The target is a thioesterase domain-containing protein.

Target sequence: MTTLWISHTQPRRIRRSPPHHPSCIHASTLVYKAVCTMQVTIRPHHLAANGYLHAGTVVTLADTACGFGCLASLPEGAHNFTTIELKSNFLRTATSGRLRATATLVHGGRRTQVWDATVVDDDERTLALFRCTQMLLYPK

Starting minibinder: MPRRYAPLADTLTVDALGDGELEIRFIARDRNGRRRRVRIRAELREDDDDPRSGRAPYSIRRGGDRVDVEIRARSAREFQRAFVAVLRELRR

Here is the predicted structure of the unmutated complex.
């Protein structure tokens, strides 16, 4: 998660709690469907020297969307996560406009979560497919 | 008919606004199923000071079906701790 904002927090300068209550689990248990969308406007620092979008920018956006989704979908007792695996397939590139990652929960377990993400441009063209596995962290 | 576990949010929207700013929007459900529109504005102003300064300060303002949250963090770790704390508070 700490890498969530690397590309967004420094561009200007380069310079630059247990089970406290069972009521949350009554008859209305929802089987874990979570979606997180994240978007960013392409800026010059997102582009490689050759003028194409850095693959790292695309991966960071997708990973961050999955991370927010994971934090919002933590099971009781979990307080954080760490990513143990990720994969991306890069299909197209972009040089301007917005990037949008849509992350969808595939598996919401007690010890792990698996998220799929798709990154698109303003024309809904798929730029990348992404999947990651997060290990959930519990205090002792 | 209804399933157990209402997640805090069905869908999150995160806008990276640049200059260290994020806007996060979602609908939260409390334990009674009441829907609340949540907007979190987060600023990360990286400081050379110790990232061990604990949890970033945050404020929660509630009004009707809306919840406005502000988080000011000096590191990604501080932000993450604050964000998780806010989510836990909204589930109460």
């Amino acid at each position: 998660m700490t890498t969530l904002w690397i590309s967004h927090t420094q561009p200007r300068r380069i310079r630059r709690s247990p089970p406290h209550h069972p009521s949350c689990i009554h008859a209305s248990t929802l089987v874990y469907k979570a979606v997180c969308t994240m978007q960013v406007t392409i800026r010059p620092h997102h582009l490689a020297a050759n003028g194409y979008l850095h693959a790292g920018t695309v991966v960071t956006l997708a990973d961050t969307a999955c991370g927010f989704g994971c934090l919002a979908s933590l099971p009781e007792g979990a307080h954080n996560f760490t990513t143990i695996e990720l994969k991306s397939n890069f299909l197209r590139t972009a040089t301007s406009g917005r990037l949008r990652a849509t992350a969808t929960l595939v598996h919401g377990g007690r010890r792990t979560q698996v998220w799929d993400a798709t990154v698109v441009d303003d024309d809904e063209r798929t730029l990348a497919l992404f999947r990651c596995t997060q290990m959930l962290l519990y205090p002792k | 008919m209804p399933r157990r576990y209402a997640p805090l949010a069905d869908t999150l929207t995160v806008d990276a606004l640049g200059d260290g700013e994020l806007e996060i929007r979602f609908i939260a459900r409390d334990r009674n199923g009441r829907r609340r529109r949540v907007r979190i504005r987060a600023e990360l102003r990286e400081d050379d000071d110790d990232p061990r300064s604990g949890r970033a300060p945050y404020s929660i303002r509630r009004g009707g079906d809306r919840v406005d949250v502000e988080i000011r963090a000096r590191s990604a770790r501080e932000f993450q701790r604050a964000f998780v704390a806010v989510l836990r508070e909204l589930r109460r």

Every structure here is a computer model of the binder with its target, and every binding outcome is a prediction drawn from those models rather than a measurement.

The first round swaps the binder's threonine 11 to arginine, and the result is predicted to bind more tightly. Old and new side chains alike only graze the target's Val35 from their loop, so local contacts do not explain the gain. The binder does settle differently: its Leu8 and Ala9 form backbone hydrogen bonds with the target's Ala72, and its Val84 reaches the target's Leu74. The benefit may therefore be indirect. Arg11 is carried forward in the running best.

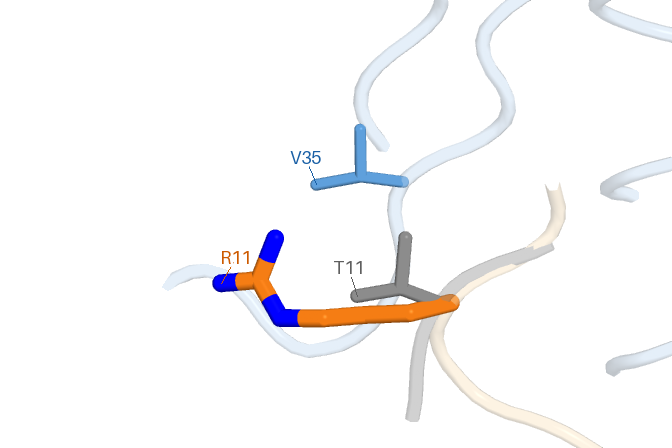
Threonine 11 to arginine beside the target's Val35, with the old side chain in gray, the new one in orange and target residues in blue. Throughout, dashed lines are the polar contacts of just the one model drawn; the text goes by what most predictions agree on, which may be fewer bonds.

Round two changes methionine 1 to tryptophan, alanine 16 to asparagine and arginine 88 to threonine. Together they are predicted to be severely damaging. Position 1 makes no lasting contact either way. Ala16, on the binder's first strand, had a backbone hydrogen bond to the target's Gln39 and rested against Val40, whereas asparagine only brushes Gln39. Arg88, on the binder's helix, donated hydrogen bonds to the target backbone at Pro75 and Ala78, which the much shorter threonine no longer reaches. Either loss could matter.

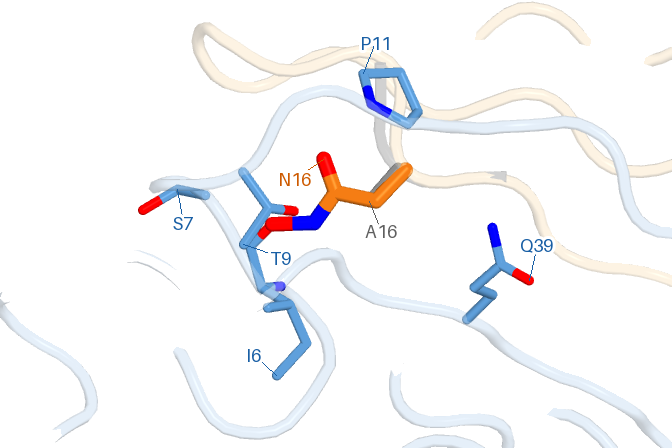
Alanine 16 to asparagine, with the target's Ile6, Ser7, Thr9, Pro11 and Gln39.

Next, arginine 11 to tyrosine is expected to give a weaker binder. The ring makes fuller contact with the target's Val35 than arginine did, but the binder moves. Its Leu8 and Ala9 lose contacts with the target's Ala72, and its Val84 leaves Leu74. Better packing in one spot seems not to repay those losses, and Arg11 stays.

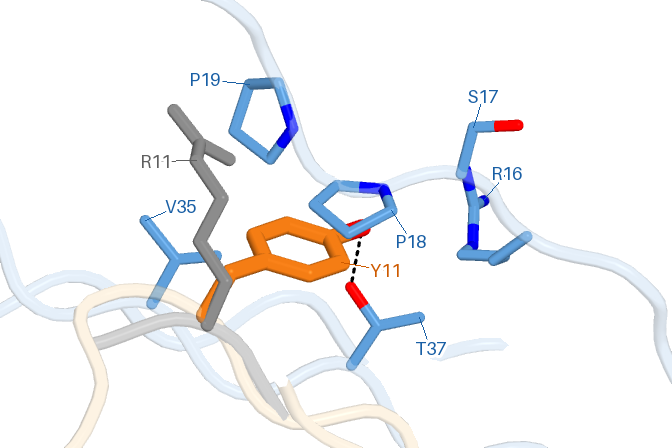
Arginine 11 to tyrosine, near the target's Val35, Thr37 and Arg16 through Pro19.

Swapping valine 14 to methionine is predicted to impair binding. Val14 sits on the first strand, hydrogen bonding through its backbone to the target's Thr37 and Gln39 while its side chain meets Met38 and Phe68. Methionine keeps all this and adds Cys36, yet the binder's Leu8 and Ala9 come away from the target's Ala72. Compact, branched valine suits a strand, and the longer side chain may fit only by nudging the binder aside.

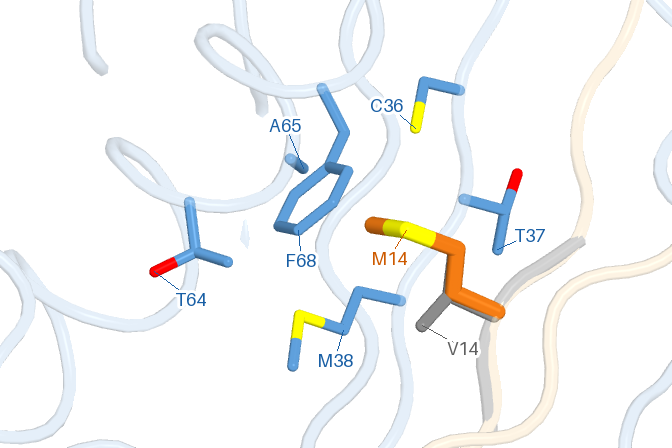
Valine 14 to methionine, among the target's Cys36, Thr37, Met38, Thr64, Ala65 and Phe68.

Round five trims leucine 8 to alanine, and the design is predicted to bind far more weakly. Leucine lay against the target's Ala72 and formed a backbone hydrogen bond with it, while alanine keeps neither contact. The binder's Ala9 also loses its bond to Ala72, and its Arg88 lets go of the target's Pro75 and Ala78. Leucine's hydrophobic bulk probably anchors the loop so that its backbone can bond.

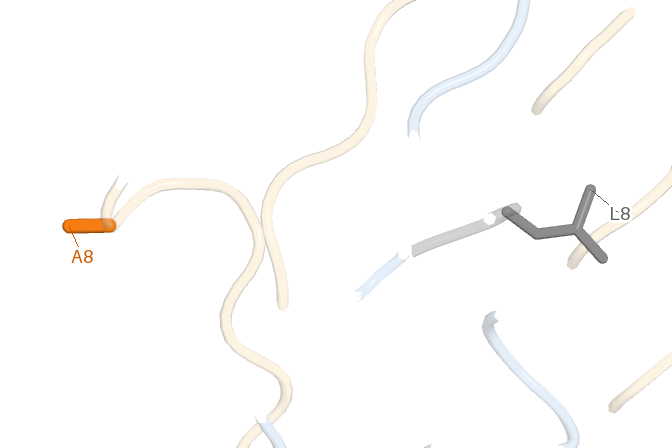
Leucine 8 to alanine, with no target residue close enough to be drawn.

Alanine 6 to leucine, arginine 11 to glycine and aspartate 15 to leucine come as a set, which is predicted to impair binding sharply. Position 6 stays clear of the target, and Gly11 still only skims its Val35. On the first strand, Leu15 touches the target's Gln39 but cannot supply aspartate's side-chain hydrogen bond. The binder's Leu8 and Ala9 again part from the target's Ala72. Glycine may loosen the loop, though its share of the harm is unknown.

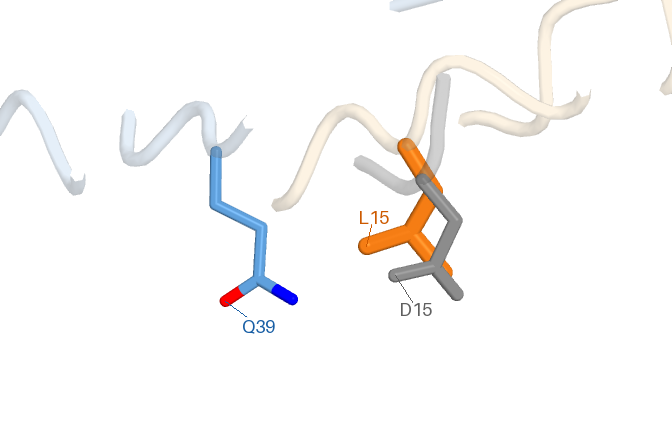
Aspartate 15 to leucine, beside the target's Gln39.

Round seven combines alanine 6 to arginine, aspartate 10 to glutamate and alanine 16 to glutamate. The combination is predicted to be advantageous. Arg6 now lies against the target's Tyr32, an aromatic partner that suits arginine's long chain and flat, charged tip. Glu16 preserves alanine's backbone bond to the target's Gln39 and its contact with Val40. There are losses too: binder positions 10 and 12 give up backbone bonds to the target's Val35, and Ala9 its bond to Ala72. The contacts only partly explain the gain, and no one swap can claim it. All three enter the running best.

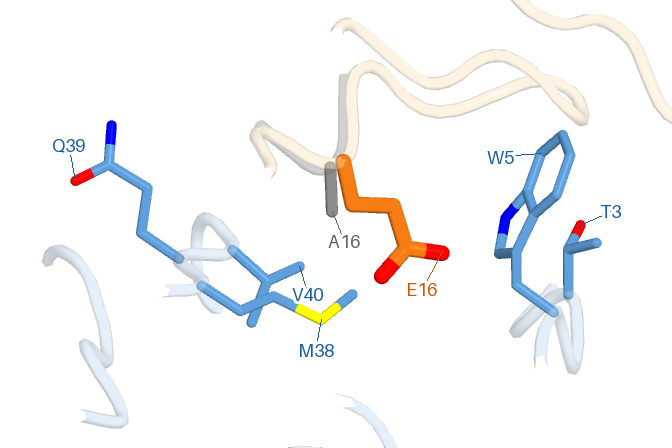
Alanine 16 to glutamate, with the target's Thr3, Trp5, Met38, Gln39 and Val40.

With glutamate 16 to tyrosine, the design is expected to be a much weaker binder. Tyrosine loses the target's Gln39 and Val40 and makes only glancing contact with its Ile6. The binder's Val14 and Asp15 lose their hydrogen bonds to Gln39 as well, so this end of the strand appears to peel away.

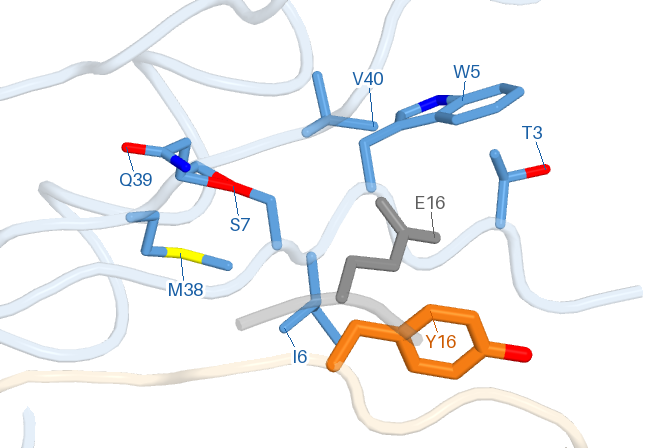
Glutamate 16 to tyrosine, with the target's Thr3, Trp5, Ile6, Ser7 and Met38 through Val40.

Round nine takes glutamate 16 to phenylalanine, which is predicted to be highly damaging. The ring finds the target's His8 and Met38, but binder positions 14, 15 and 16 again lose their hydrogen bonds to Gln39. Since removing tyrosine's hydroxyl offers no rescue, the bulky ring itself probably disturbs the strand pairing. Glu16 remains.

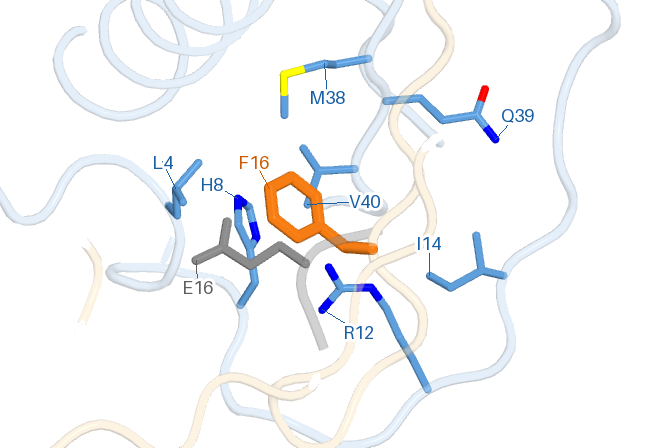
Glutamate 16 to phenylalanine, with the target's His8, Met38, Gln39 and Val40 among the residues drawn.

The next design carries tyrosine 5 to phenylalanine, leucine 8 to valine and isoleucine 27 to glutamate, and it is predicted to bind more weakly. The loop's aromatic ring at position 5 trades the target's Gly108 for Tyr32 and Pro75, while the binder's Arg6 leaves Tyr32. Val8 keeps the backbone bond to the target's Ala72 but loses leucine's packing, which fits a need for reach there. Position 27, on the second strand, stays away from the target. Backbone bonds to the target's Val35 return without rescuing the design.

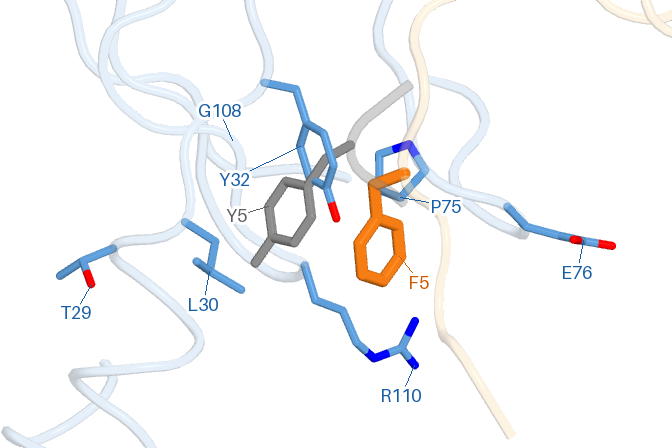
Tyrosine 5 to phenylalanine, with target residues including Tyr32, Pro75 and Gly108.

Glutamate 21 to aspartate, phenylalanine 79 to leucine and valine 84 to isoleucine are together predicted to impair binding. Position 21 is out of contact in both forms, while the other two sit on the binder's helix. Phe79 met the target's Phe68 ring to ring, but leucine touches Trp5 instead. Ile84 holds the target's Leu71 and drops Leu74. All of these helix side chains are hydrophobic, so shape may matter here as well as greasiness.

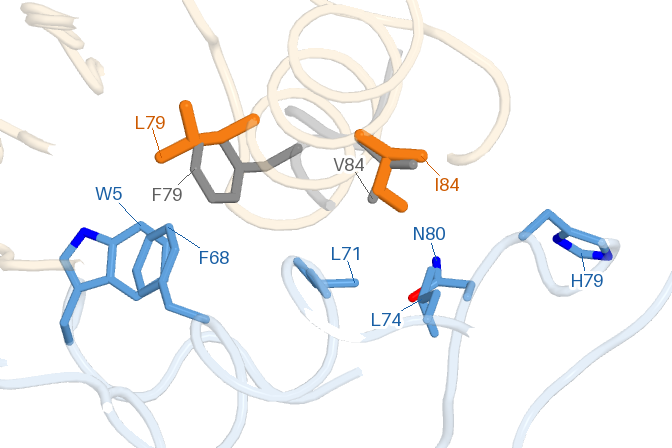
Valine 84 to isoleucine and phenylalanine 79 to leucine, with target residues including Trp5, Phe68, Leu71 and Leu74.

Round twelve brings leucine 8 to valine, threonine 13 to glutamate and isoleucine 24 to proline. A far weaker binder is expected. Val8 only grazes the target's Ala72, and position 13 remains marginal against Thr37. Ile24 reached the target's Phe68 from the second strand, a contact that proline lacks. Proline also has no backbone NH to offer a sheet, so it could disturb the binder's own fold.

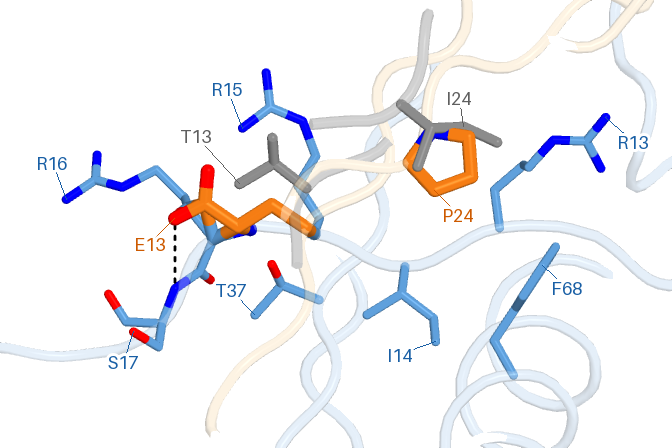
Threonine 13 to glutamate and isoleucine 24 to proline, with the target's Thr37, Phe68 and Arg13 through Ser17.

Combining tyrosine 5 to phenylalanine, leucine 8 to valine and leucine 22 to phenylalanine is predicted to be very damaging. Phe5 leaves the target's Gly108 and just skims Val31, and Val8 hardly holds Ala72. On the second strand, Leu22 touched the target's Phe68, but its larger replacement finds no stable partner. Both the loop and the hydrophobic face lose contact, and the blame cannot be divided.

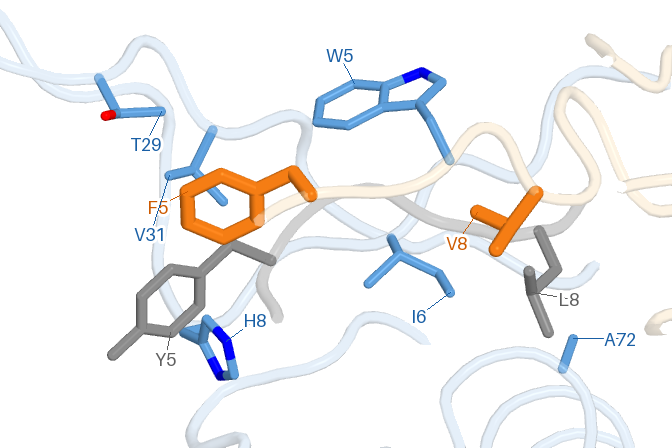
Tyrosine 5 to phenylalanine and leucine 8 to valine, with target residues including Val31 and Ala72.

Round fourteen swaps arginine 6 to methionine, leucine 8 to arginine and alanine 42 to methionine, and the result is predicted to bind more weakly. The loop residues roughly exchange partners: Arg8 takes the target's Tyr32, while Met6 only brushes Ala72 and Leu74. Position 42, on the third strand, touches nothing on the target. The binder's Glu16 gains a salt bridge to the target's Arg43, which apparently does not offset losses such as leucine's hold on Ala72.

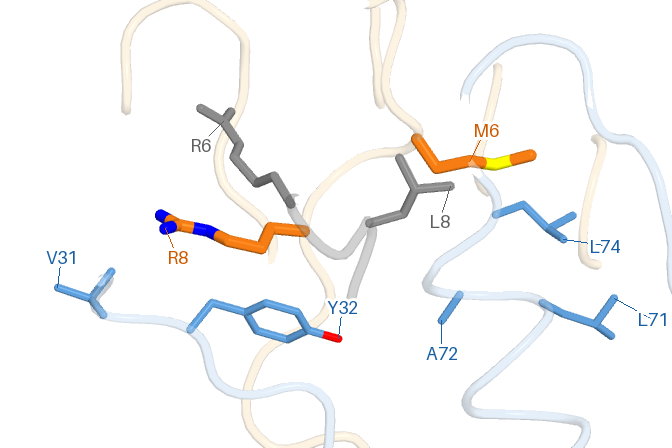
Leucine 8 to arginine and arginine 6 to methionine, with the target's Val31, Tyr32, Leu71, Ala72 and Leu74.

Leucine 12 to methionine, paired with glutamate 16 to leucine and leucine 22 to phenylalanine, is predicted to impair binding greatly. On the first strand, Met12 retains leucine's contacts with the target's Cys36, Thr37 and Phe68 and adds a backbone bond to Val35. Phe22 keeps the target's Phe68 this time and adds Ile6. Leu16 nestles among the target's Trp5, Met38 and Val40 but forfeits the backbone bond to Gln39. That echoes the aromatic swaps at position 16, though here the cause is not isolated.

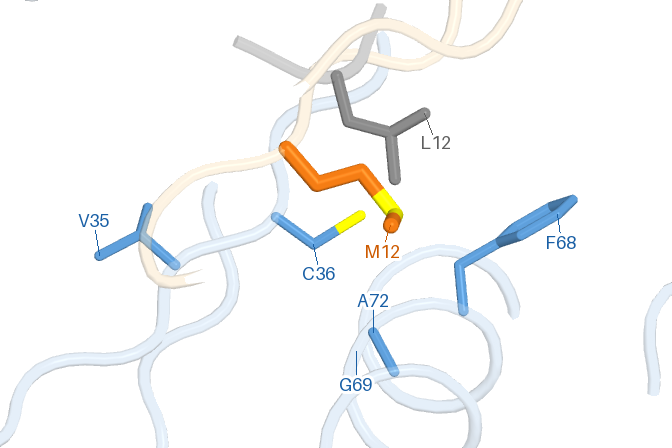
Leucine 12 to methionine, with the target's Val35, Cys36, Phe68, Gly69 and Ala72.

On its own, tyrosine 5 to phenylalanine is predicted to be tolerated, with no real change in binding. The ring stays against the target's Gly108 and also touches Ser73 and Leu105. The hydroxyl looks dispensable, which suggests that the earlier designs containing Phe5 suffered from their other swaps or from the combination. The running best keeps tyrosine.

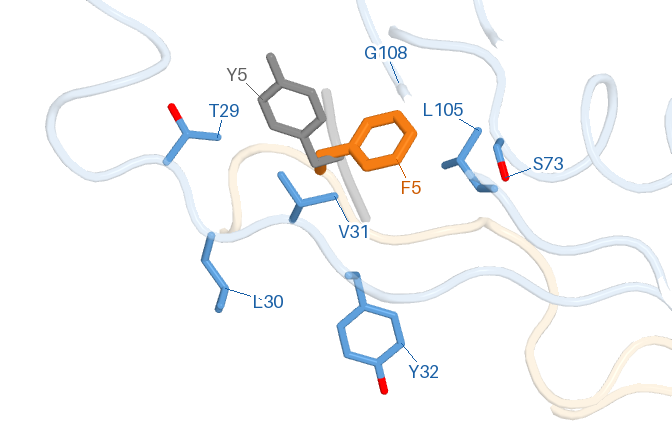
Tyrosine 5 to phenylalanine, with target residues including Ser73, Leu105 and Gly108.

Aspartate 49 to glutamate is expected to leave binding about the same. This binder loop position engages the target in neither form and the charge is conserved, so there is little to alter. The swap is not kept.

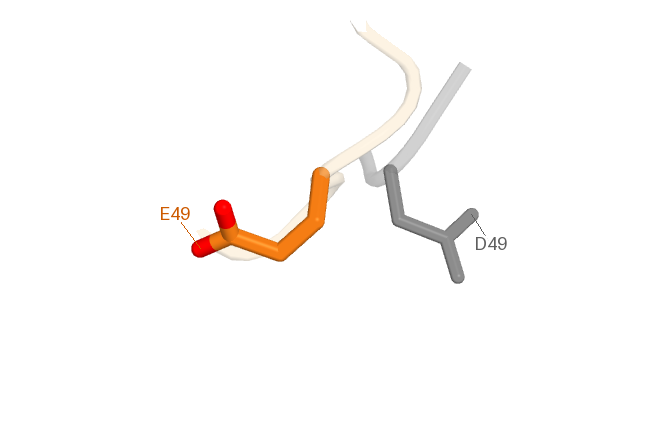
Aspartate 49 to glutamate, with no target residue near enough to appear.

After aspartate 15 to histidine, the design is predicted to bind about as tightly as the running best. Histidine remains against the target's Gln39 without aspartate's hydrogen bond, and new contacts appear elsewhere, including one between the binder's Tyr5 and the target's Pro75. That side-chain bond thus seems replaceable, though Asp15 stays.

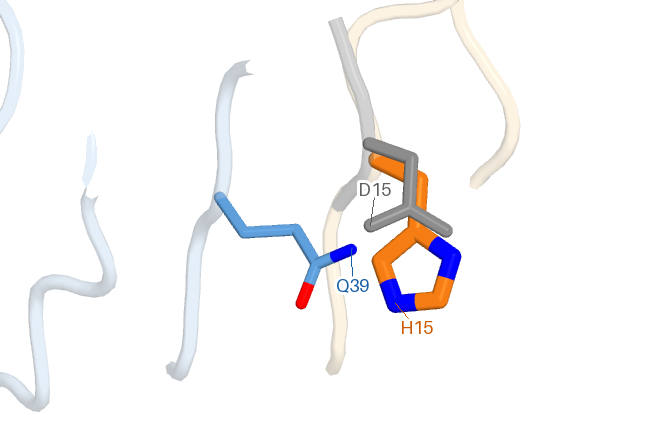
Aspartate 15 to histidine, beside the target's Gln39.

Round nineteen swaps leucine 44 to valine, which is predicted to be tolerated without any clear gain. As the binder moves, this previously uninvolved third-strand position meets the target's Trp5. Meanwhile the binder's Pro7 leaves the target's Tyr32, and its Leu22 leaves Phe68. The changes may simply cancel, and leucine is retained.

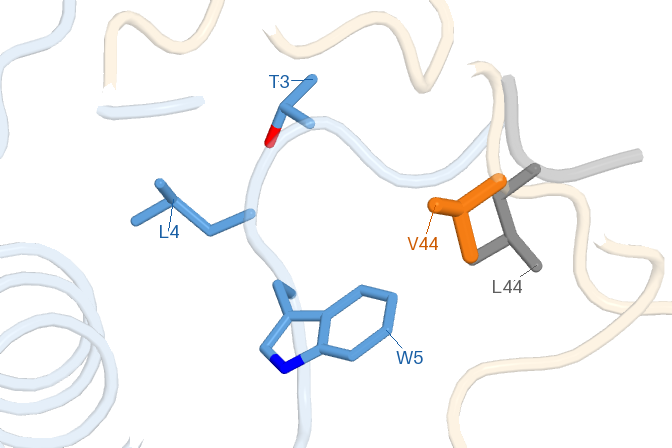
Leucine 44 to valine, with the target's Thr3, Leu4 and Trp5.

The best design overall comes from round seven and carries Arg6, Glu10, Arg11 and Glu16. It is predicted to bind far more tightly than the starting minibinder, and its interface is modelled with confidence.

Final sequence: MPRRYRPLAERLTVDELGDGELEIRFIARDRNGRRRRVRIRAELREDDDDPRSGRAPYSIRRGGDRVDVEIRARSAREFQRAFVAVLRELRR

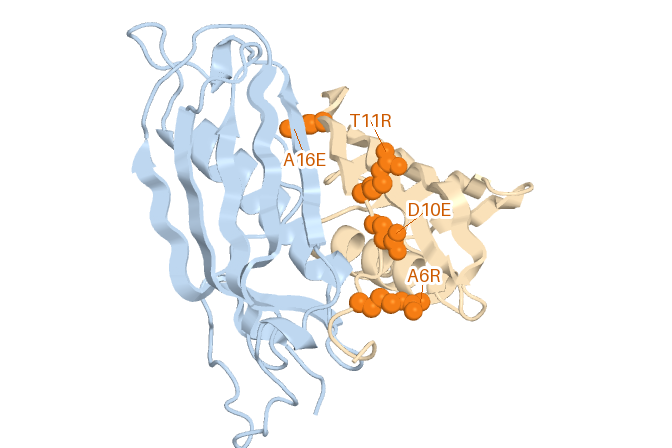
The whole final complex, with the target pale blue, the binder pale orange and side chains that differ from the start as orange spheres.

Against this target, the predictions favor a binder strand paired backbone to backbone with the target's Thr37 and Gln39. Along it, Leu12 and compact Val14 supply hydrophobic contacts. Position 15 accepts aspartate or histidine, and position 16 keeps the pairing with alanine or glutamate.

They also favor a hydrophobic face over the target's helix. The binder's Leu22, Ile24, Phe79 and Phe83 gather around the target's Phe68, while its Gln80, Phe83, Val84 and Leu87 cover the target's Leu71, Ala72 and Leu74. The long side chain of binder Arg88 reaches the target backbone at Pro75 and Ala78. Much of the evidence for this face comes from grouped swaps, so individual preferences are less certain.

In the binder's opening loop, the models favor leucine at position 8 against the target's Ala72 and arginine at 11, with either tyrosine or phenylalanine at 5. Arg6 against the target's Tyr32 belongs to a favorable set of swaps. The changes to avoid are shrinking Leu8, placing an aromatic ring at 16, methionine at 14 or tyrosine at 11, and probably proline at 24. An extra local contact is seldom predicted to help when it costs the strand pairing or the loop's hold on the target's Ala72.